# Antibody Fv variants against a Rhodococcus integration host factor-like protein

The target is the integration host factor-like helix-two turn-helix domain-containing protein from Rhodococcus.

Target sequence: MARARMLQQLKASQIGVRDVLDAADRDEILARIKVVDLMKSLPGVGPVGAQRLLDGIGIDSARRLGGLRARQRQQLIDATTYPIQWRKKFR

Starting Fv, numbered sequentially along each chain: VH: QVQLVQSGAEVKKPGSSVKVSCKASGYSFTDFAISWVRQAPGQGLEWIGGIIGYNGGANYNAKFQGRVTITVDKSTTTAYMELSSLRSEDTAVYFCARLGNHYLIPHMGVWGQGTTVTVSS VL: DIQMTQSPSSLSASVGDRVTITCKASQSIGNNLAWYQQKPGKAPKFLIYAASNRASGVPDRFSGSGSGTDFTLTISSLQPEDFATYFCQQAALSGYTFGQGTKLEIK

Predicted complex (target, then binder):
């Protein structure tokens, strides 16, 4: 119920990946979600798109949310908050 | 529902500054970037810059760098764009728009209604 | 930076016509191209992403094609509500650049 509702809100662009990751810190069911399944819940992202997104930031598609290291967590948030081309303009 | 509501029209003299607000609702503000785009009368669209809600990181079109400051207020879920040293060619409608939430769809899906800024003596 | 050039700048057509608008990038942008519709006095409305994918709620008479530098927006059977200005936009590198727009007038 909570898992399905949050993933639907993500698909509808009402919440972001950060919101799901924050919830996963307090919920073992959410912590077991595979990162690739989280990515496939983003609007316009299918299996190929999810893999490309994860490959671009160097996260194994089988990794679960609870197993993300702090650096990986931040990289995932950044990739799902703004276009990667903006990163070259931050100085 | 996701909505961006902008502040009202402004009439300014050359050399002054303008600050336009963009109030966001219906979504988790800190998870998305907001862009600013302007349109001079009878002209096309020009990207000004944008800002990320969760860390306030701003990115600017080089044409406007030095004259524009984009900020957010997380407590009111509002983005601001301030343009200084106004000239008559800055007369335009200024839009805020929310970007998509991943780099594979980095396009502006939700737009504010626009704010007309007129710069004249 | 990447320049986006649209053609034509304006055109007139009748209801039911097939209309084609082109957009050319000054360098390859892959499929990182969007189309927007804008009616007078309104904000732009998102139509097409990744060159060829319709945004949610966009009628199927709108289609996009192309990759690299040459892109096309097609309206297969023009309706009265399609009177608007159409913009292409690149998002491949270094910010966003819009085409100058194509004004579609309905006879």
């Amino acid at each position: 119920m909570a898992r399905a509702r949050m993933l639907q809100q993500l698909k509808a662009s009402q919440i972001g990946v950060r919101d799901v990751l924050d919830a996963a810190d307090r919920d073992e069911i959410l912590a077991r979600i595979k990162v690739v399944d989280l990515m496939k819940s983003l609007p316009g992202v299918g299996p190929v798109g999810a893999q490309r997104l994860l490959d671009g930031i160097g996260i194994d598609s089988a990794r679960r949310l609870g197993g993300l290291r702090a650096r990986q967590r931040q990289q995932l948030i950044d990739a799902t908050t703004y276009p990667i081309q903006w990163r070259k303009k931050f100085r | 529902q996701v909505q961006l509501v902008q502040s009202g029209a402004e009439v300014k003299k050359p050399g002054s500054s303008v600050k336009v607000s963009c109030k966001a609702s219906g979504y988790s503000f800190t998870d998305f970037a907001i862009s600013w785009v302007r349109q001079a009368p009878g002209q096309g669209l020009e990207w000004i810059g944008g800002i990320i809600g969760y860390n306030g990181g701003a990115n600017y079109n080089a044409k406007f760098q030095g004259r524009v400051t984009i900020t957010v207020d997380k407590s009111t879920t509002t983005a601001y764009m301030e343009l200084s040293s106004l000239r008559s060619e800055d007369t335009a409608v200024y839009f805020c728009a929310r970007l998509g939430n991943h780099y594979l769809i980095p396009h502006m899906g939700v737009w504010g209604q626009g704010t007309t800024v007129t710069v004249s003596s | 930076d990447i320049q986006m050039t649209q053609s034509p700048s304006s055109l007139s057509a009748s209801v039911g016509d097939r209309v084609t608008i082109t957009c050319k990038a000054s360098q390859s942008i892959g499929n990182n191209l969007a189309w927007y519709q804008q009616k007078p006095g309104k904000a732009p409305k998102f139509l097409i992403y990744a060159a060829s994918n319709r945004a949610s709620g966009v009628p199927d008479r709108f289609s996009g094609s192309g990759s690299g530098t040459d892109f096309t927006l097609t309206i297969s059977s023009l309706q009265p509500e399609d009177f608007a200005t159409y913009f292409c936009q690149q998002a491949a590198l270094s910010g966003y650049t819009f085409g100058q727009g194509t004004k579609l007038e309905i006879k």

All structures and binding effects described here are computed rather than measured.

## 1. Heavy I51W and heavy N101H

With heavy I51W and N101H, the Fv is predicted to bind far worse than the start. Heavy I51 only grazes target W86, while heavy N101 in CDR-H3 lies loosely among target residues including L10, S13 and L42. The variant cannot be placed reliably, so its contacts offer no explanation.

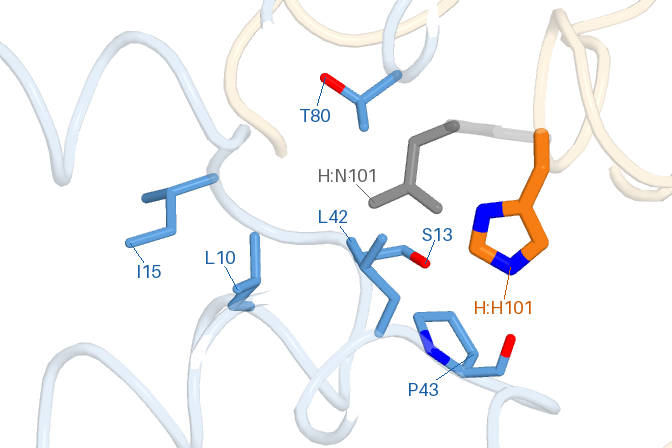
Heavy N101H overlaid on the earlier pose, with the old side chain gray, the new one orange, and target L10, S13, I15, L42, P43 and T80 blue. Dashes in these pictures mark polar contacts in a single prediction; a bond that most other predictions lack is treated as absent in the text.

## 2. Heavy F32L and heavy S35R

Heavy F32L with S35R is predicted to bind much worse than the start. Heavy F32 in CDR-H1 rests against target S13 and I15, and heavy S35 borders target W86. No dependable complex emerges. Losing the aromatic ring or crowding the tryptophan with arginine could each contribute.

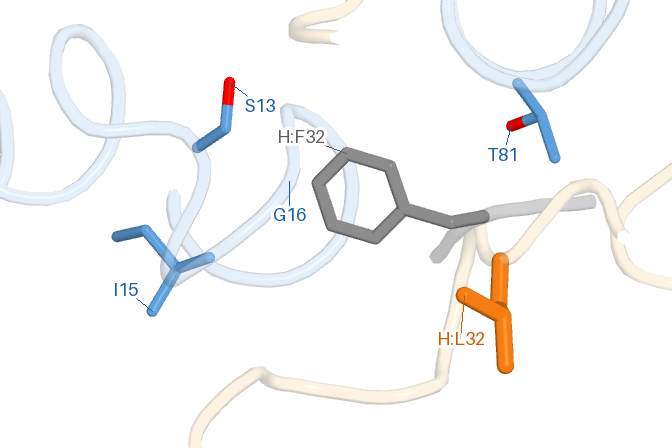
Heavy F32L overlaid on the earlier pose, beside target S13, I15, G16 and T81.

## 3. Heavy D31R and light Y96N

The variant carrying heavy D31R and light Y96N is also predicted to bind far worse. Heavy D31 hydrogen-bonds to the backbone of target G16 but sits near the like-charged target D19. Light Y96 brushes target P83 and W86. Arginine might be expected to relieve the repulsion, yet the pair yields no trustworthy pose, and neither mutation can be singled out.

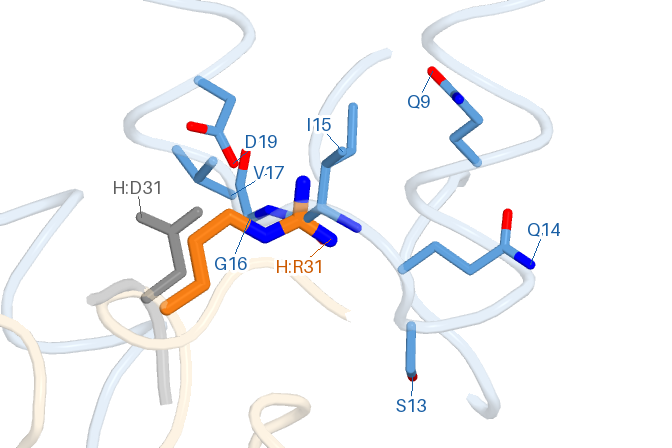
Heavy D31R overlaid on the earlier pose, near target Q14, I15, G16 and D19.

## 4. Heavy D31Y and heavy Y54I

Combining heavy D31Y and Y54I gives an Fv predicted to bind worse than the start. Heavy Y31 trades contact with target G16 for packing and a hydrogen bond with target R18. In CDR-H2, heavy Y54 hydrogen-bonds to target Q74 and D78 and lies against I77 and T81, whereas isoleucine meets only target Y82. The missing hydroxyl may cost more than the new contacts return.

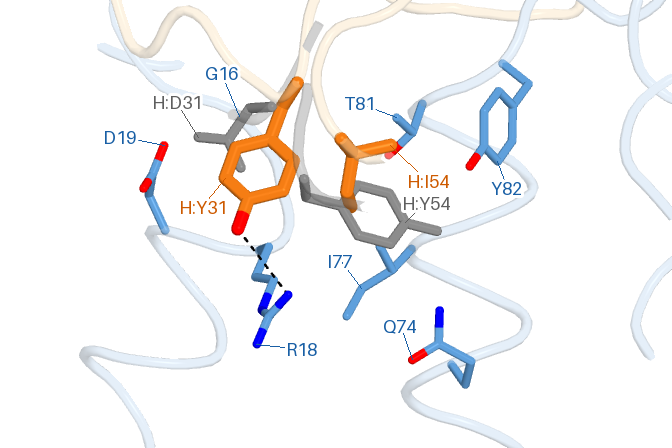
Heavy D31Y and Y54I with target G16, R18, D19, Q74, I77, T81 and Y82.

## 5. Heavy N101W

Heavy N101W is predicted to bind about as well as the start and is not kept. Unlike the loosely held asparagine, tryptophan presses against target A79 and T80 and hydrogen-bonds to the latter's backbone. However, heavy H102 loses target L42 and V45, and heavy Y103 loses target I84, so gains and losses appear to cancel.

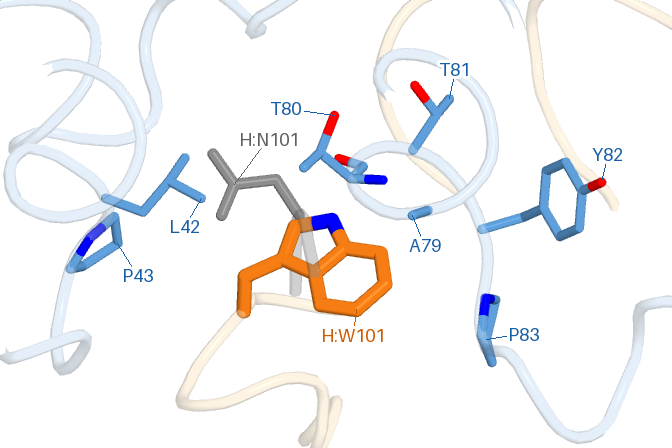
Heavy N101W among target L42, P43, A79, T80 and P83.

## 6. Heavy F32M and light A91S

With heavy F32M and light A91S, the design is predicted to bind worse. Methionine keeps the phenylalanine's contact with target S13 but not with I15. Light S91 preserves the hydrogen bond to target Q85, which uses the binder's backbone. Reduced CDR-H1 packing is a plausible cause, although CDR-H3 contacts also rearrange.

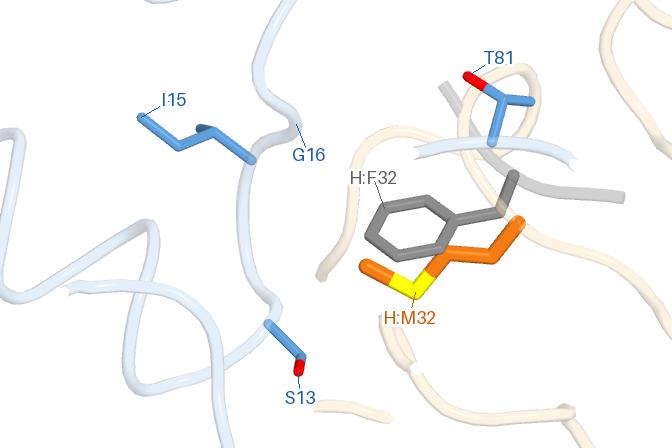
Heavy F32M beside target S13, I15, G16 and T81.

## 7. Heavy S35V and heavy I52L

The pairing of heavy S35V and I52L is predicted to bind far worse. Heavy I52 nestles against target Y82, W86 and F90, with heavy S35 at the edge of the same tryptophan. The variant's placement is uncertain. This aromatic patch may demand a particular shape as well as hydrophobicity.

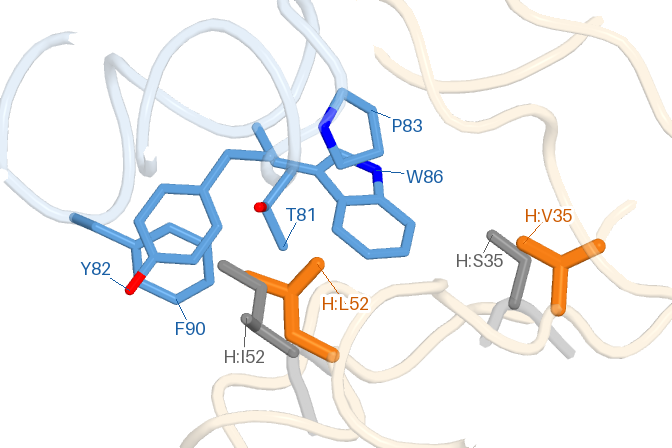
Heavy I52L and S35V with target T81, Y82, P83, W86 and F90.

## 8. Heavy R98L

Heavy R98L alone is predicted to bind much worse. The arginine, in CDR-H3, donates a hydrogen bond to the backbone of target S13, which a leucine side chain cannot do. No reliable pose remains, suggesting that arginine anchors this target loop or supports the shape of CDR-H3.

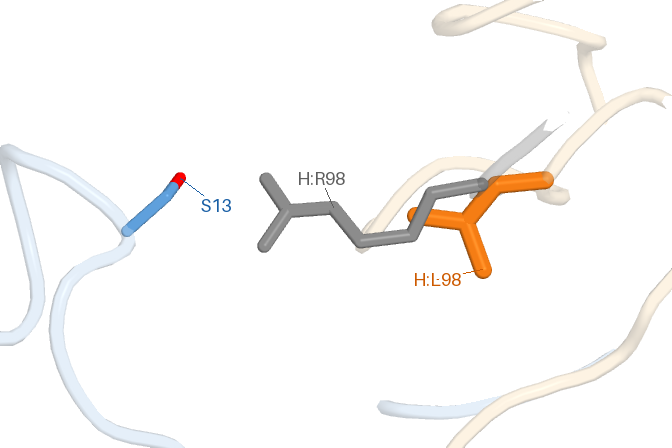
Heavy R98L beside target S13.

## 9. Heavy G50L and heavy P106G

An Fv with heavy G50L and P106G is predicted to bind far worse. Heavy G50 lies just within reach of target W86, and heavy P106 sits against target P83. The variant has no well-defined binding mode. Leucine may crowd the tryptophan, while glycine may remove packing and loosen CDR-H3.

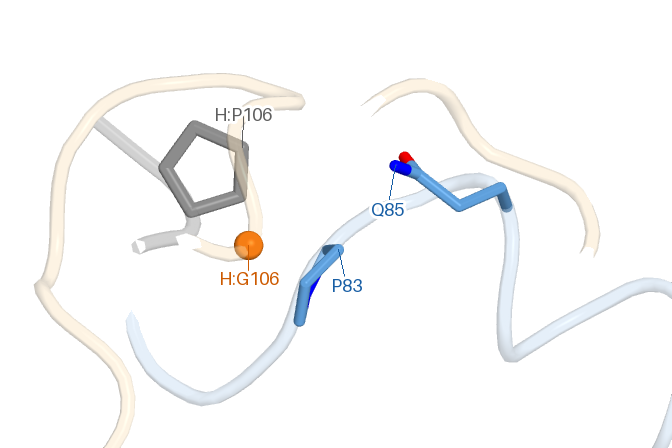
Heavy P106G overlaid on the earlier pose, near target P83 and Q85.

## 10. Heavy I52F and heavy Y54E

Heavy I52F together with Y54E is predicted to bind much worse than the start. The original residues engage the target's aromatic patch and the helix bearing D78, and no credible complex forms without them. Phenylalanine may be too bulky, and glutamate could repel target D78 where tyrosine offers a hydrogen bond.

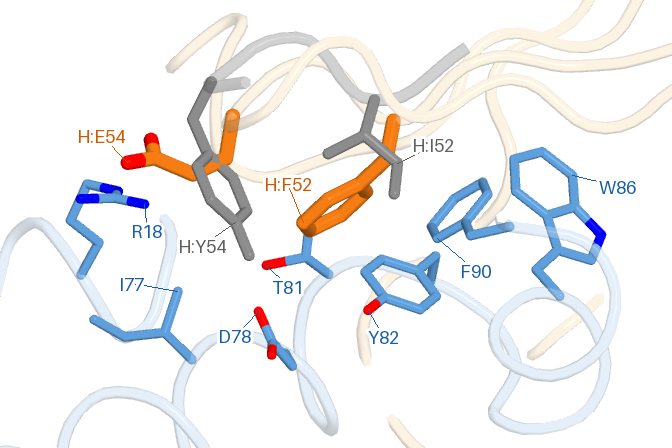
Heavy I52F and Y54E overlaid on the earlier pose, with target R18, I77, D78, Y82, W86 and F90.

## 11. Heavy Y103A and light L93S

The variant with heavy Y103A and light L93S is predicted to bind better, and both mutations carry forward. Heavy Y103 contacts target L53, P83 and I84 and shares a backbone hydrogen bond with target A79. Alanine simply rests against that last residue. Light position 93 stays marginal to target Q85, but neighbouring light S94 now meets it. The contacts do not readily explain the gain, though smaller side chains may let the loops settle.

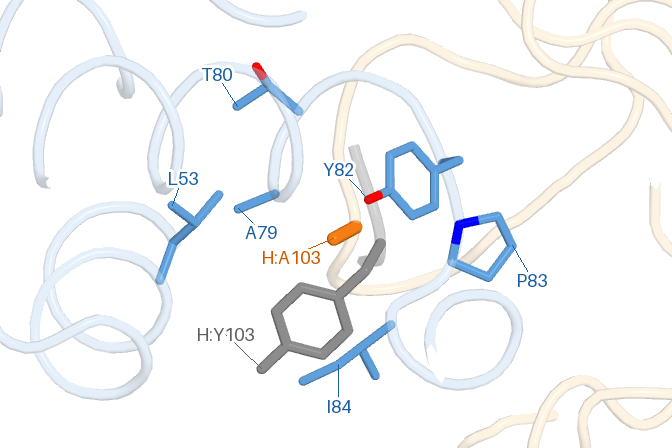
Heavy Y103A with target L53, A79, P83 and I84.

## 12. Light Y96I

Light Y96I is predicted to bind worse than the best design so far, variant 11. There, this CDR-L3 tyrosine lies against target W86, which isoleucine scarcely reaches. Heavy Y27 and S28 also lose their hold on target Q14 and D19, despite new heavy N101 contacts nearby. The ring may therefore help orient the whole Fv.

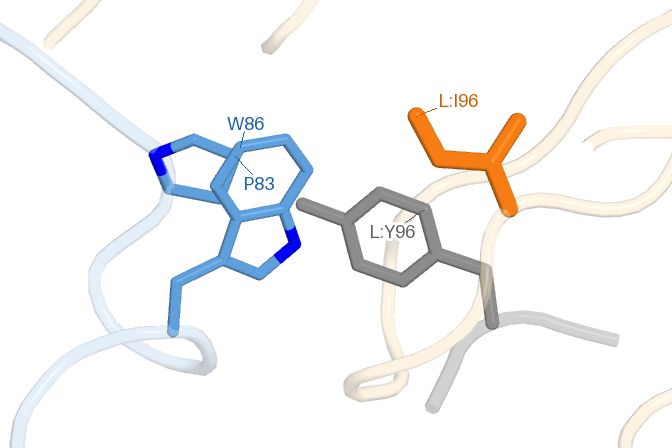
Light Y96I beside target P83 and W86.

## 13. Heavy I52V

With heavy I52V, the Fv is predicted to bind far better and becomes the best design so far. Valine, one carbon smaller but still β-branched, retains the contacts with target Y82, W86 and F90. Heavy A58 gains a backbone-to-backbone hydrogen bond with target R91, which heavy Y60 now also touches. The smaller side chain probably lets the target's C-terminus settle along CDR-H2.

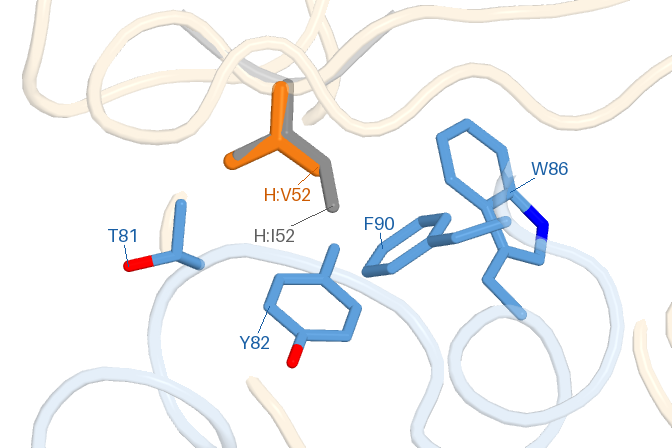
Heavy I52V with target T81, Y82, W86 and F90.

## 14. Heavy S28Y

Heavy S28Y is predicted to bind far worse than variant 13. The serine shares a backbone hydrogen bond with target Q14, contacts I15 and hydrogen-bonds to D19. Tyrosine instead lies across target R18 and D19 and bonds to D22. The pose shifts, separating heavy Y27 from target Q14 and breaking the bond from heavy T30 to target R18. The ring seems too large for the original arrangement.

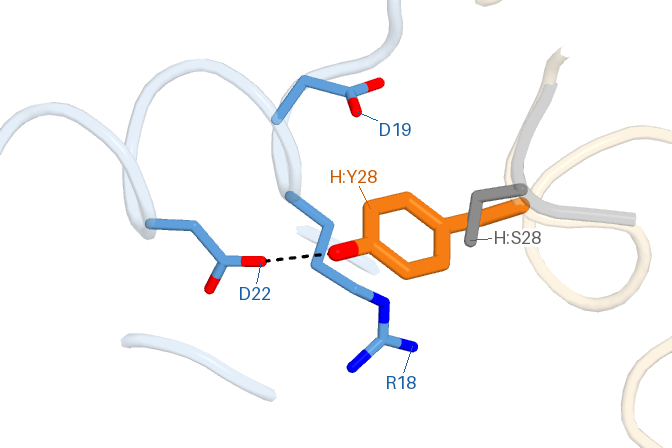
Heavy S28Y, with the previous binder overlaid on the new pose, near target R18, D19 and D22.

## 15. Heavy D31S and light G95L

Adding heavy D31S and light G95L gives a design predicted to bind better than variant 13, and both are kept. Heavy D31 by now forms a salt bridge with target R18 but remains close to the acidic D19. Neutral serine hydrogen-bonds to both, and heavy N101 gains a bond to target S13. Light position 95 makes no lasting target contact before or after. Relief of repulsion is a likely explanation, although an indirect contribution from leucine cannot be excluded.

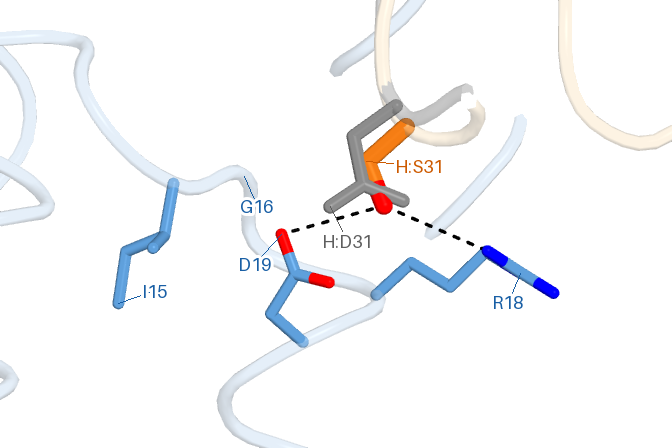
Heavy D31S beside target I15, G16, R18 and D19.

## 16. Light Y49N

Light Y49N leaves predicted binding essentially unchanged from variant 15 and is not retained. The framework tyrosine touches target G44, whereas asparagine makes no persistent contact, and CDR-H3 contacts reshuffle. The contact with target G44 appears to contribute little.

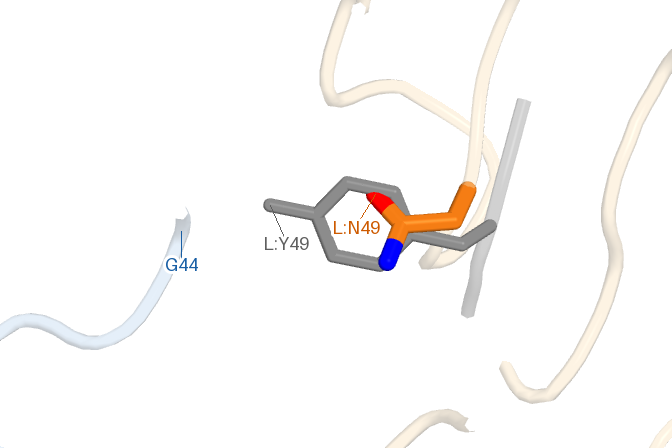
Light Y49N near target G44.

## 17. Heavy S31K and heavy G50Y

Heavy S31K with G50Y is predicted to bind far worse than variant 15. Lysine replaces the serine that bonds to target R18 and D19, and tyrosine replaces the glycine bordering target W86. The complex cannot be modelled with confidence. Repulsion from the arginine and crowding at the tryptophan are both possible.

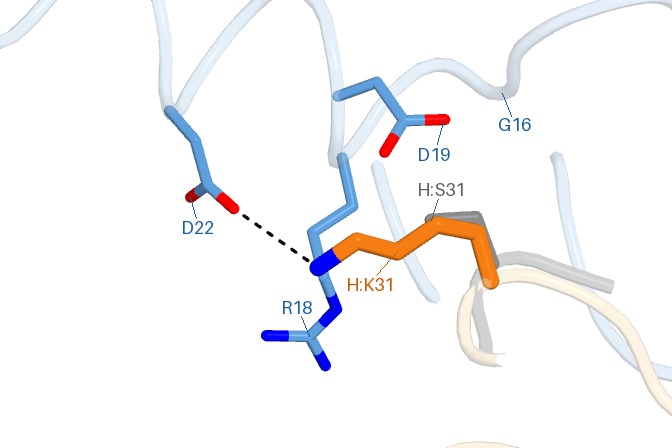
Heavy S31K with target G16, R18, D19 and D22.

## Final design and target preferences

Variant 15 is the best overall. It carries heavy D31S, I52V and Y103A with light L93S and G95L, has a confidently modelled interface, and is predicted to bind far better than the start.

Final Fv: VH: QVQLVQSGAEVKKPGSSVKVSCKASGYSFTSFAISWVRQAPGQGLEWIGGIVGYNGGANYNAKFQGRVTITVDKSTTTAYMELSSLRSEDTAVYFCARLGNHALIPHMGVWGQGTTVTVSS VL: DIQMTQSPSSLSASVGDRVTITCKASQSIGNNLAWYQQKPGKAPKFLIYAASNRASGVPDRFSGSGSGTDFTLTISSLQPEDFATYFCQQAASSLYTFGQGTKLEIK

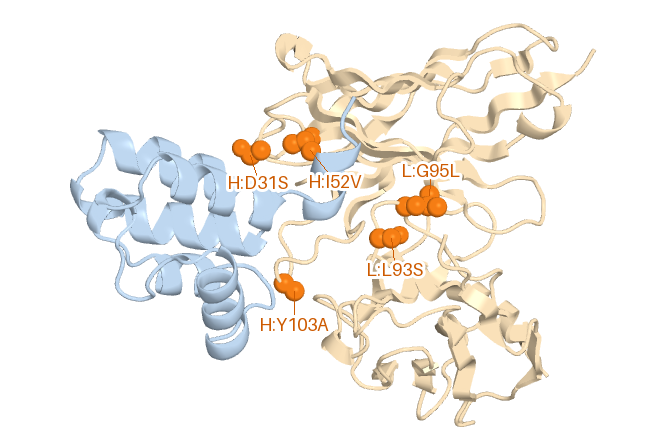
The final complex, with the target pale blue, the binder pale orange and side chains that differ from the start as orange spheres.

At target Y82, P83, W86 and F90, the predictions favor a closely fitted hydrophobic surface. Compact valine suits heavy 52 and an aromatic ring suits light 96, supported by heavy W47, N59, L99 and P106. Heavy A58 and Y60 extend the interface to target R91, and heavy Y54 offers a ring and hydroxyl to the helix around target I77 and D78.

Along target S13 to D19, they favor arginine at heavy 98, phenylalanine at heavy 32, and small, neutral hydrogen-bonding residues at heavy 28 and 31. Alanine suffices at heavy 103, while heavy 101 and light 49 each tolerate the one substitution tested alone.

The predictions most directly disfavor bulk at heavy 28 and aliphatic replacements for heavy R98 or light Y96. Paired mutations suggest, less certainly, avoiding larger residues at heavy 35 and 50, leucine or phenylalanine at heavy 52, and charge at heavy 31 or 54.